# Reshaping a minibinder against a cupin domain

The binder covers a largely hydrophobic face of a cupin domain-containing protein from Pseudomonadota, made of several strands and the nearby N-terminal segment. The 76-residue minibinder pairs one strand with the target's sheet edge and lays two helices across the face. All structures and binding effects described here are computed predictions, not measurements.

Target sequence: MIIFDEAASVELAPWPELAELSFVRVLDGSPVHKGVHLFGDFNSPLQAGVWECSEGKFKYTYPGNEICVIVEGMVDIIDMSGHVTALKAGSVFFTIKGESVVWDIKKKIRKIFMVS

Starting binder: QNSFFFELSFEFEFEGFDDDDFSKEDLQEMFEDLFEAFREFVEEFKNGDNSEKLKKMLQAIMEALGVLVELYVKSQ

Predicted starting complex, target first:
Amino acid sequence: MIIFDEAASVELAPWPELAELSFVRVLDGSPVHKGVHLFGDFNSPLQAGVWECSEGKFKYTYPGNEICVIVEGMVDIIDMSGHVTALKAGSVFFTIKGESVVWDIKKKIRKIFMVS
Amino acid sequence: QNSFFFELSFEFEFEGFDDDDFSKEDLQEMFEDLFEAFREFVEEFKNGDNSEKLKKMLQAIMEALGVLVELYVKSQ
């Protein structure tokens, strides 16, 4: 397991509400997310940052190719065929642009991500 | 398959840069190099049938990303 101690200490800011994002559909709970970009911004094709999201369930359709590593928390990722993969600290998740999955966050997630 | 999952399998400790040689422009260039590697990974994923190669590429990318996050935090 790679240790990402500094990612746990990064200052995060509120991001636009999940329910207002066109590529997100909230399914259960009231997940609240925060983040910071270390590279790029929301309008950039290339982005990297740290993201945090509270417990809740939402469908996410990826606007770009993404990799991430889970630093803290627990989430079930459910693909559109219903296959479930449980992620925890140290888990890496890559998906291609246009893919949809459900994030079923069991314990507040913090992740480091890159979008291309 | 449009997704790829794995568990990172080793501990990695940051070997810091000297503050005298590090700048915000250096961090920017390092991210740009990392995105080039990510682009190559995406191409290999779309073409590839060698999951061991993909795991090694992605592990290297995530290892480098961890270093860049640490440098960013220390530069703030």

Each round makes one or more swaps in the binder and is compared with the reference, the best design up to that point.

## Round 1: F38I

Q: Binder F38, in the first helix, rests against target N65, E66, I67, F94, M114, V115 and S116. What does isoleucine do here?

A: Predicted binding is reduced, and the reference stays. The variant cannot be placed reliably on the target, so its contacts are unknown. A shorter, branched side chain probably cannot fill the space the ring occupies.

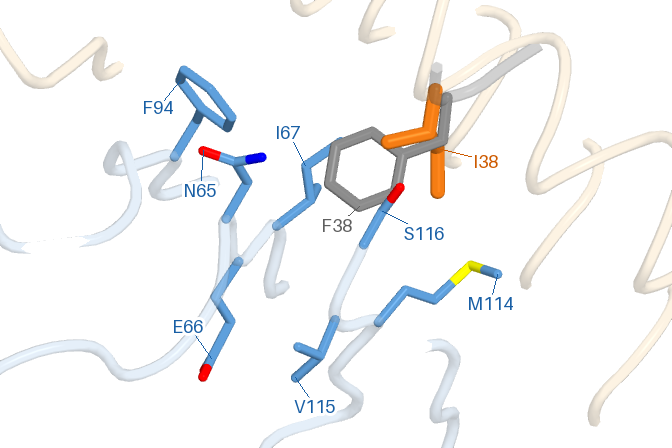
F38I beside target N65, I67, F94 and M114, with the old side chain gray, the new one orange and target residues blue. Only one of the repeated predictions is pictured each time, with dashes for its possible hydrogen bonds; a bond that most other predictions lack is treated as absent in the text.

## Round 2: F12Y

Q: Binder F12, in a loop, only grazes target M1, I2 and I3. What follows from adding a hydroxyl?

A: The swap leaves predicted binding essentially unchanged and is not kept. Y12 has no lasting contact with the target, suggesting that this position contributes little.

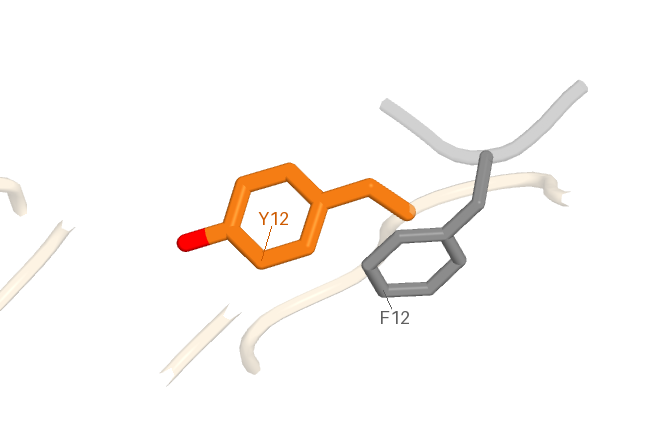
F12Y, with the old binder overlaid on the new pose and no target residue near enough to draw.

## Round 3: F35G

Q: In the first helix, binder F35 lies against target F39, L46, Q47, A48 and M114. What happens without its side chain?

A: Predicted binding is improved, and F35G enters the reference. The G35 backbone and binder R39 both hydrogen-bond to target S116, and binder L58 reaches target F94, although binder N2 loses hydrogen bonds. Glycine usually destabilizes a helix, but removing the ring may let this one sit closer.

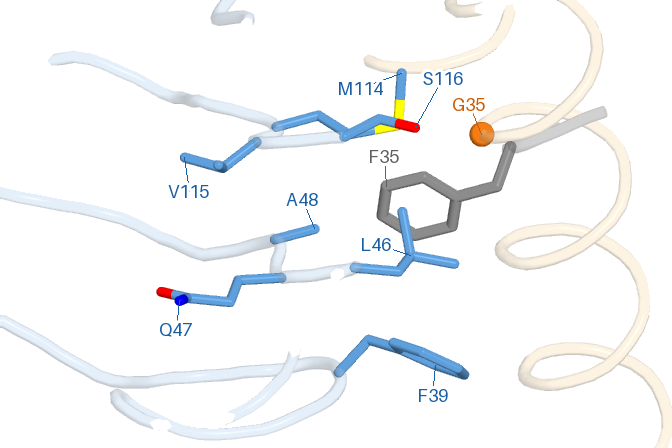
F35G with target F39, L46, A48, M114 and S116.

## Round 4: V73K

Q: Binder V73, in the second helix, touches target E6, V10 and L38. How does lysine fare?

A: Predicted binding is greatly reduced, so valine stays. No dependable pose emerges. One plausible cause is that a long, charged side chain suits the nonpolar V10 and L38 poorly.

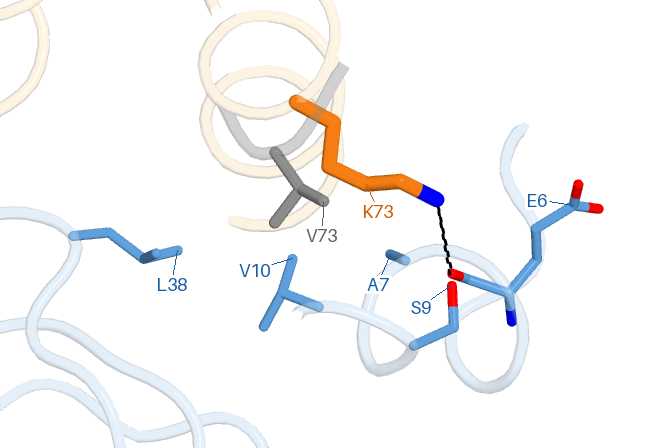
V73K near target E6, V10 and L38.

## Round 5: Y72W

Q: Binder Y72, in the second helix, leans on target L38 and hydrogen-bonds to its backbone. What does tryptophan change?

A: With tryptophan, predicted binding is reduced, and the swap is dropped. W72 makes both of the same interactions, so the contacts do not explain the loss.

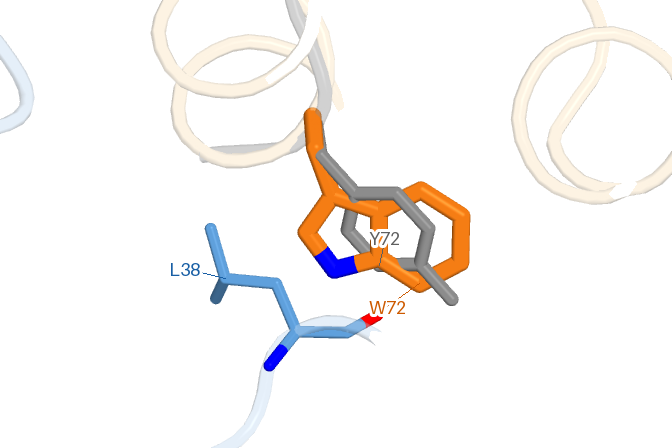
Y72W beside target L38.

## Round 6: M62A

Q: Binder M62 extends from the second helix to target I2, V69 and V92. What is the effect of shortening it to alanine?

A: Predicted binding is greatly improved, and M62A joins the reference. Of those partners A62 keeps only V92, while neighboring binder I61 now meets target I67. Methionine may have crowded the interface, whereas alanine is small and favors a helix.

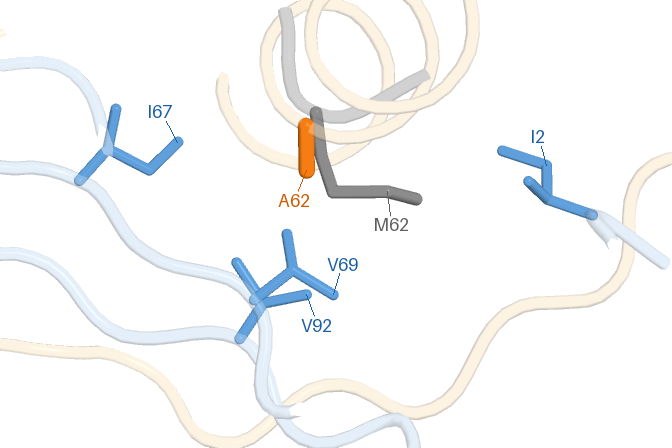
M62A with target I2, I67, V69 and V92.

## Round 7: Q59H and G66T

Q: In the binder's second helix, Q59 has no stable target contact and G66 just brushes target F4 and I112. How do histidine and threonine fare together?

A: The pair gives improved predicted binding, and both swaps are carried forward. T66 sits against F4 and I112 while H59 stays clear of the target. Binder L58 and L65 lose touch with target V92 and F113, respectively. Threonine may fill a small gap, but neither swap is tested alone, so the credit cannot be assigned.

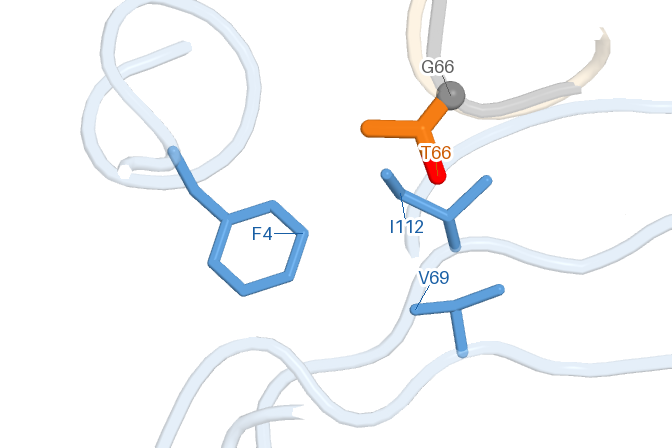
G66T with target F4, V69 and I112.

## Round 8: V73K

Q: In the current reference, binder V73 still touches target E6, V10 and L38. What does lysine do in this setting?

A: Again predicted binding is greatly reduced, and the swap is discarded. K73 forms a salt bridge with E6 and a hydrogen bond to its backbone, but leaves V10 and L38. Binder L8 also loses its backbone bond to target G90. An exposed charge pair apparently cannot repay the lost packing and strand pairing.

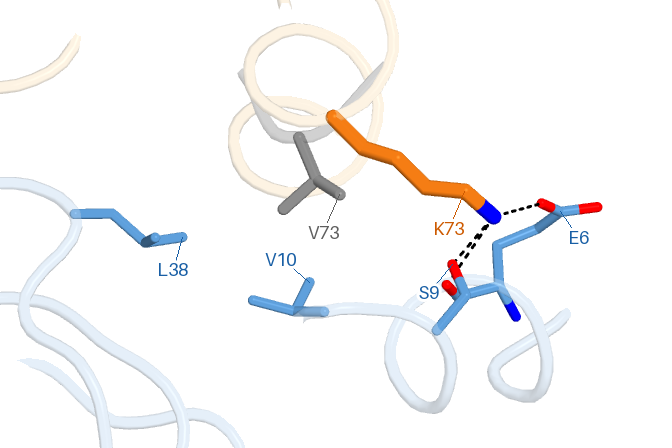
V73K among target E6, S9, V10 and L38.

## Round 9: E7R

Q: E7, on the binder's strand, forms a salt bridge with target K88. What comes of reversing its charge?

A: Predicted binding is about unchanged, and E7 remains. R7 loses the bridge and only skims target S91. The bridge is probably worth little, as is common where water competes for the charges.

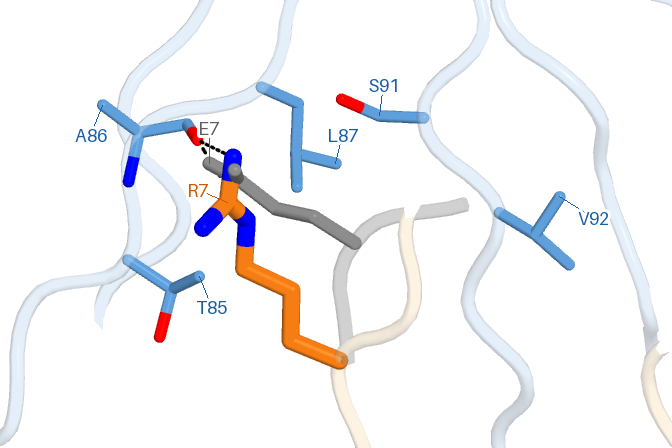
E7R near target T85, L87 and S91, with the old binder overlaid on the new pose.

## Round 10: L58S

Q: Binder L58, in the second helix, contacts target I67 and F94. How does a small, polar serine compare?

A: The result is roughly unchanged predicted binding, so the reference stands. S58 hardly reaches I67, and binder G35 loses its bond to target S116. Meanwhile binder N2 gains backbone hydrogen bonds to target T95 and I96, which may offset those losses.

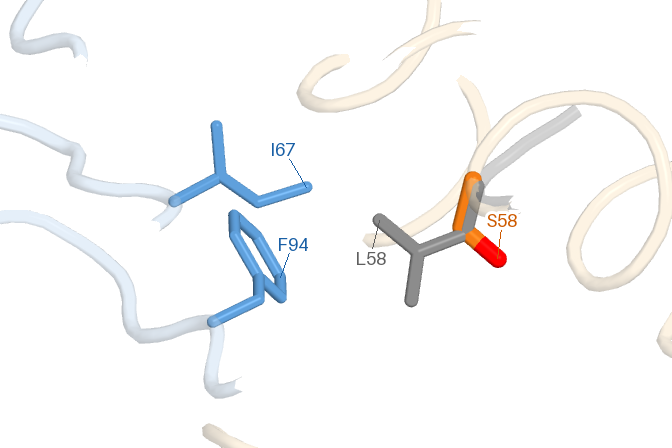
L58S with target I67 and F94.

## Round 11: L65K

Q: Binder L65, midway along the second helix, sits on target I112 and M114. What happens with lysine?

A: Predicted binding is greatly reduced, and leucine is retained. K65 touches target I67, I112, F113 and M114 and hydrogen-bonds to the I112 backbone. Burying a charge among these nonpolar residues likely costs more than the added contacts return.

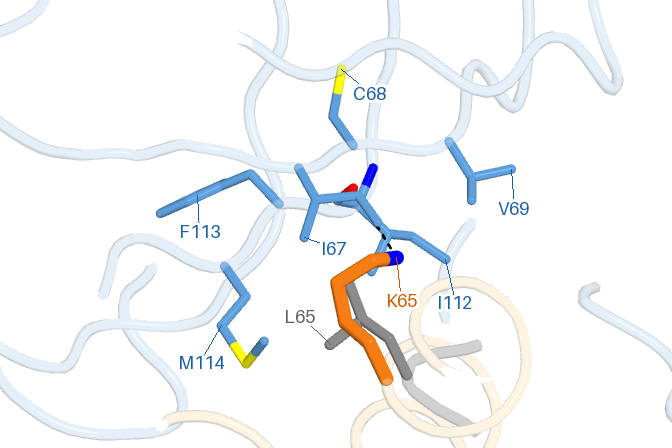
L65K among target I67, I112, F113 and M114.

## Round 12: L58S and V67F

Q: Binder L58 meets target I67 and F94, while binder V67, on the same helix, has no persistent target contact. What do serine and phenylalanine do together?

A: Predicted binding stays effectively unchanged, and neither swap is adopted. S58 again only grazes I67, and binder F67 finds no steady partner. Since L58S alone behaves similarly, V67F seems to add little.

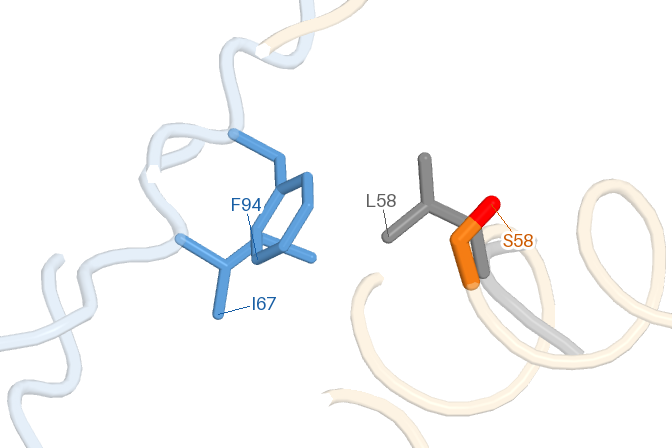
L58S, from the paired swap, with target I67 and F94.

## Round 13: E32K

Q: Binder E32, in the first helix, lies along target F39 and L46. What does the opposite charge do?

A: For this swap predicted binding is about unchanged, and E32 stays. K32 touches the same residues, which suggests that the contact uses the side chain's carbon stem rather than its charged tip.

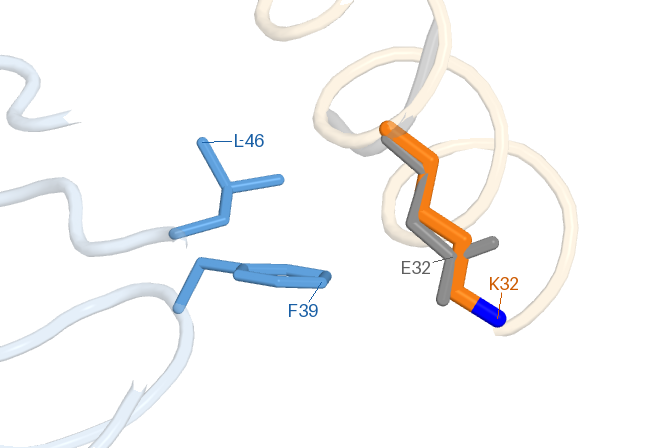
E32K beside target F39 and L46.

## Round 14: F14H

Q: Binder F14, in a loop, rests on target I3. How does histidine perform?

A: Predicted binding is virtually unchanged, leaving the reference as it is. H14 has no consistent target contact, and the bridge between binder E7 and target K88 disappears. Both interactions appear dispensable.

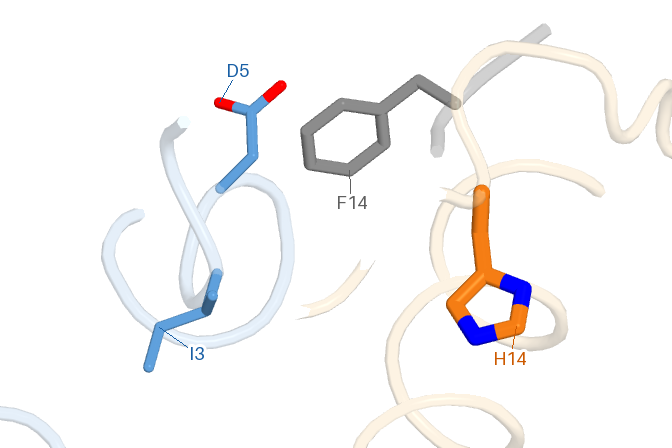
F14H near target I3 and D5.

## Round 15: L65E and V73H

Q: Binder L65 covers target I112 and M114, and binder V73 meets target E6, V10 and L38. What do glutamate and histidine bring?

A: Together they leave predicted binding greatly reduced, and both are dropped. E65 touches I112 and F113 and hydrogen-bonds to the M114 backbone, while H73 keeps only V10. Binder T66 loses I112. A buried charge and poorer packing are both plausible causes, and this round cannot separate them.

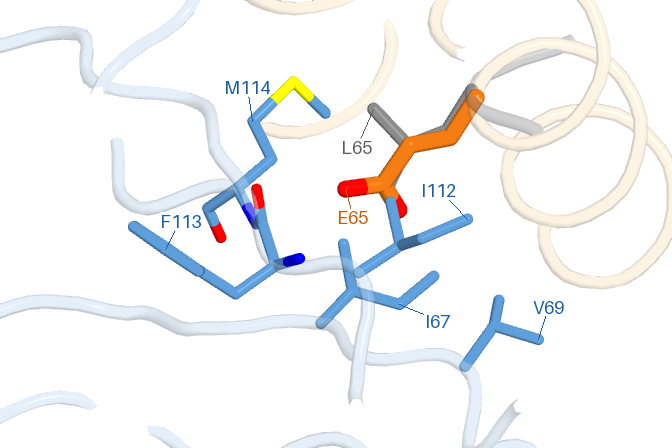
L65E with target I67, I112, F113 and M114.

## Round 16: L65A

Q: Binder L65 packs against target I112 and M114. What is the effect of alanine?

A: Predicted binding is reduced, though less than with lysine, and L65 stays. A65 scarcely reaches I112 and loses M114. The position seems to need nonpolar bulk, with a gap tolerated better than a charge.

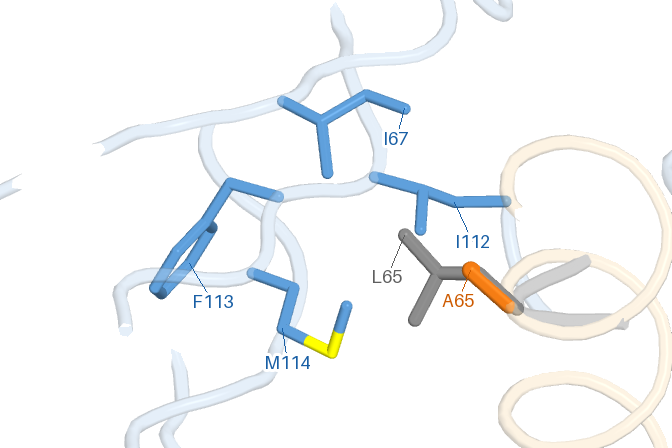
L65A with target I67, I112, F113 and M114.

## The final design

The best design comes from round 7 and carries F35G, Q59H, M62A and G66T. Its predicted binding is greatly improved over the start, and its interface is modelled with confidence.

Final binder: QNSFFFELSFEFEFEGFDDDDFSKEDLQEMFEDLGEAFREFVEEFKNGDNSEKLKKMLHAIAEALTVLVELYVKSQ

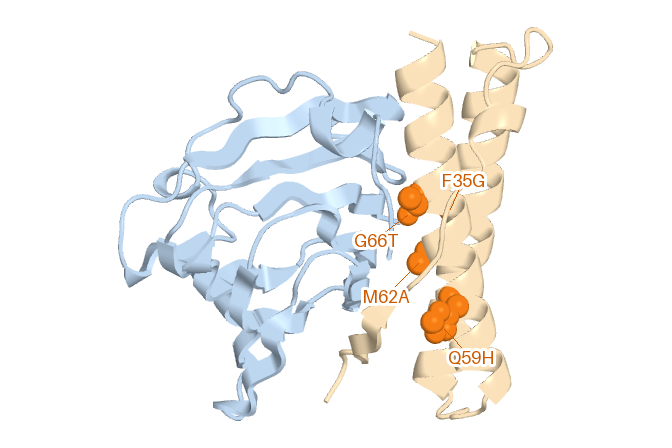
The whole final complex, with the target pale blue, the binder pale orange and side chains that differ from the start shown as orange spheres.

## What this target wants

The predictions favor a binder with close nonpolar packing and a paired strand. Binder F4, F6 and L8 make backbone bonds to target F94, V92 and G90, though no round swaps them. The helices do best with phenylalanine at 38 against target I67, F94 and M114, leucine at 65 over I112 and M114, and compact valine at 73 by V10 and L38. Tyrosine is preferred to tryptophan at 72.

Small residues are favored at binder positions 35 and 62, where bulk seems to obstruct the fit. Threonine at 66 is supported only alongside H59. Binder positions 7, 12, 14, 32, 58 and 67 tolerate the swaps tried.

The predictions argue against shrinking binder F38 or L65 and against putting charge at 65 or 73, even when it offers a new hydrogen bond or salt bridge.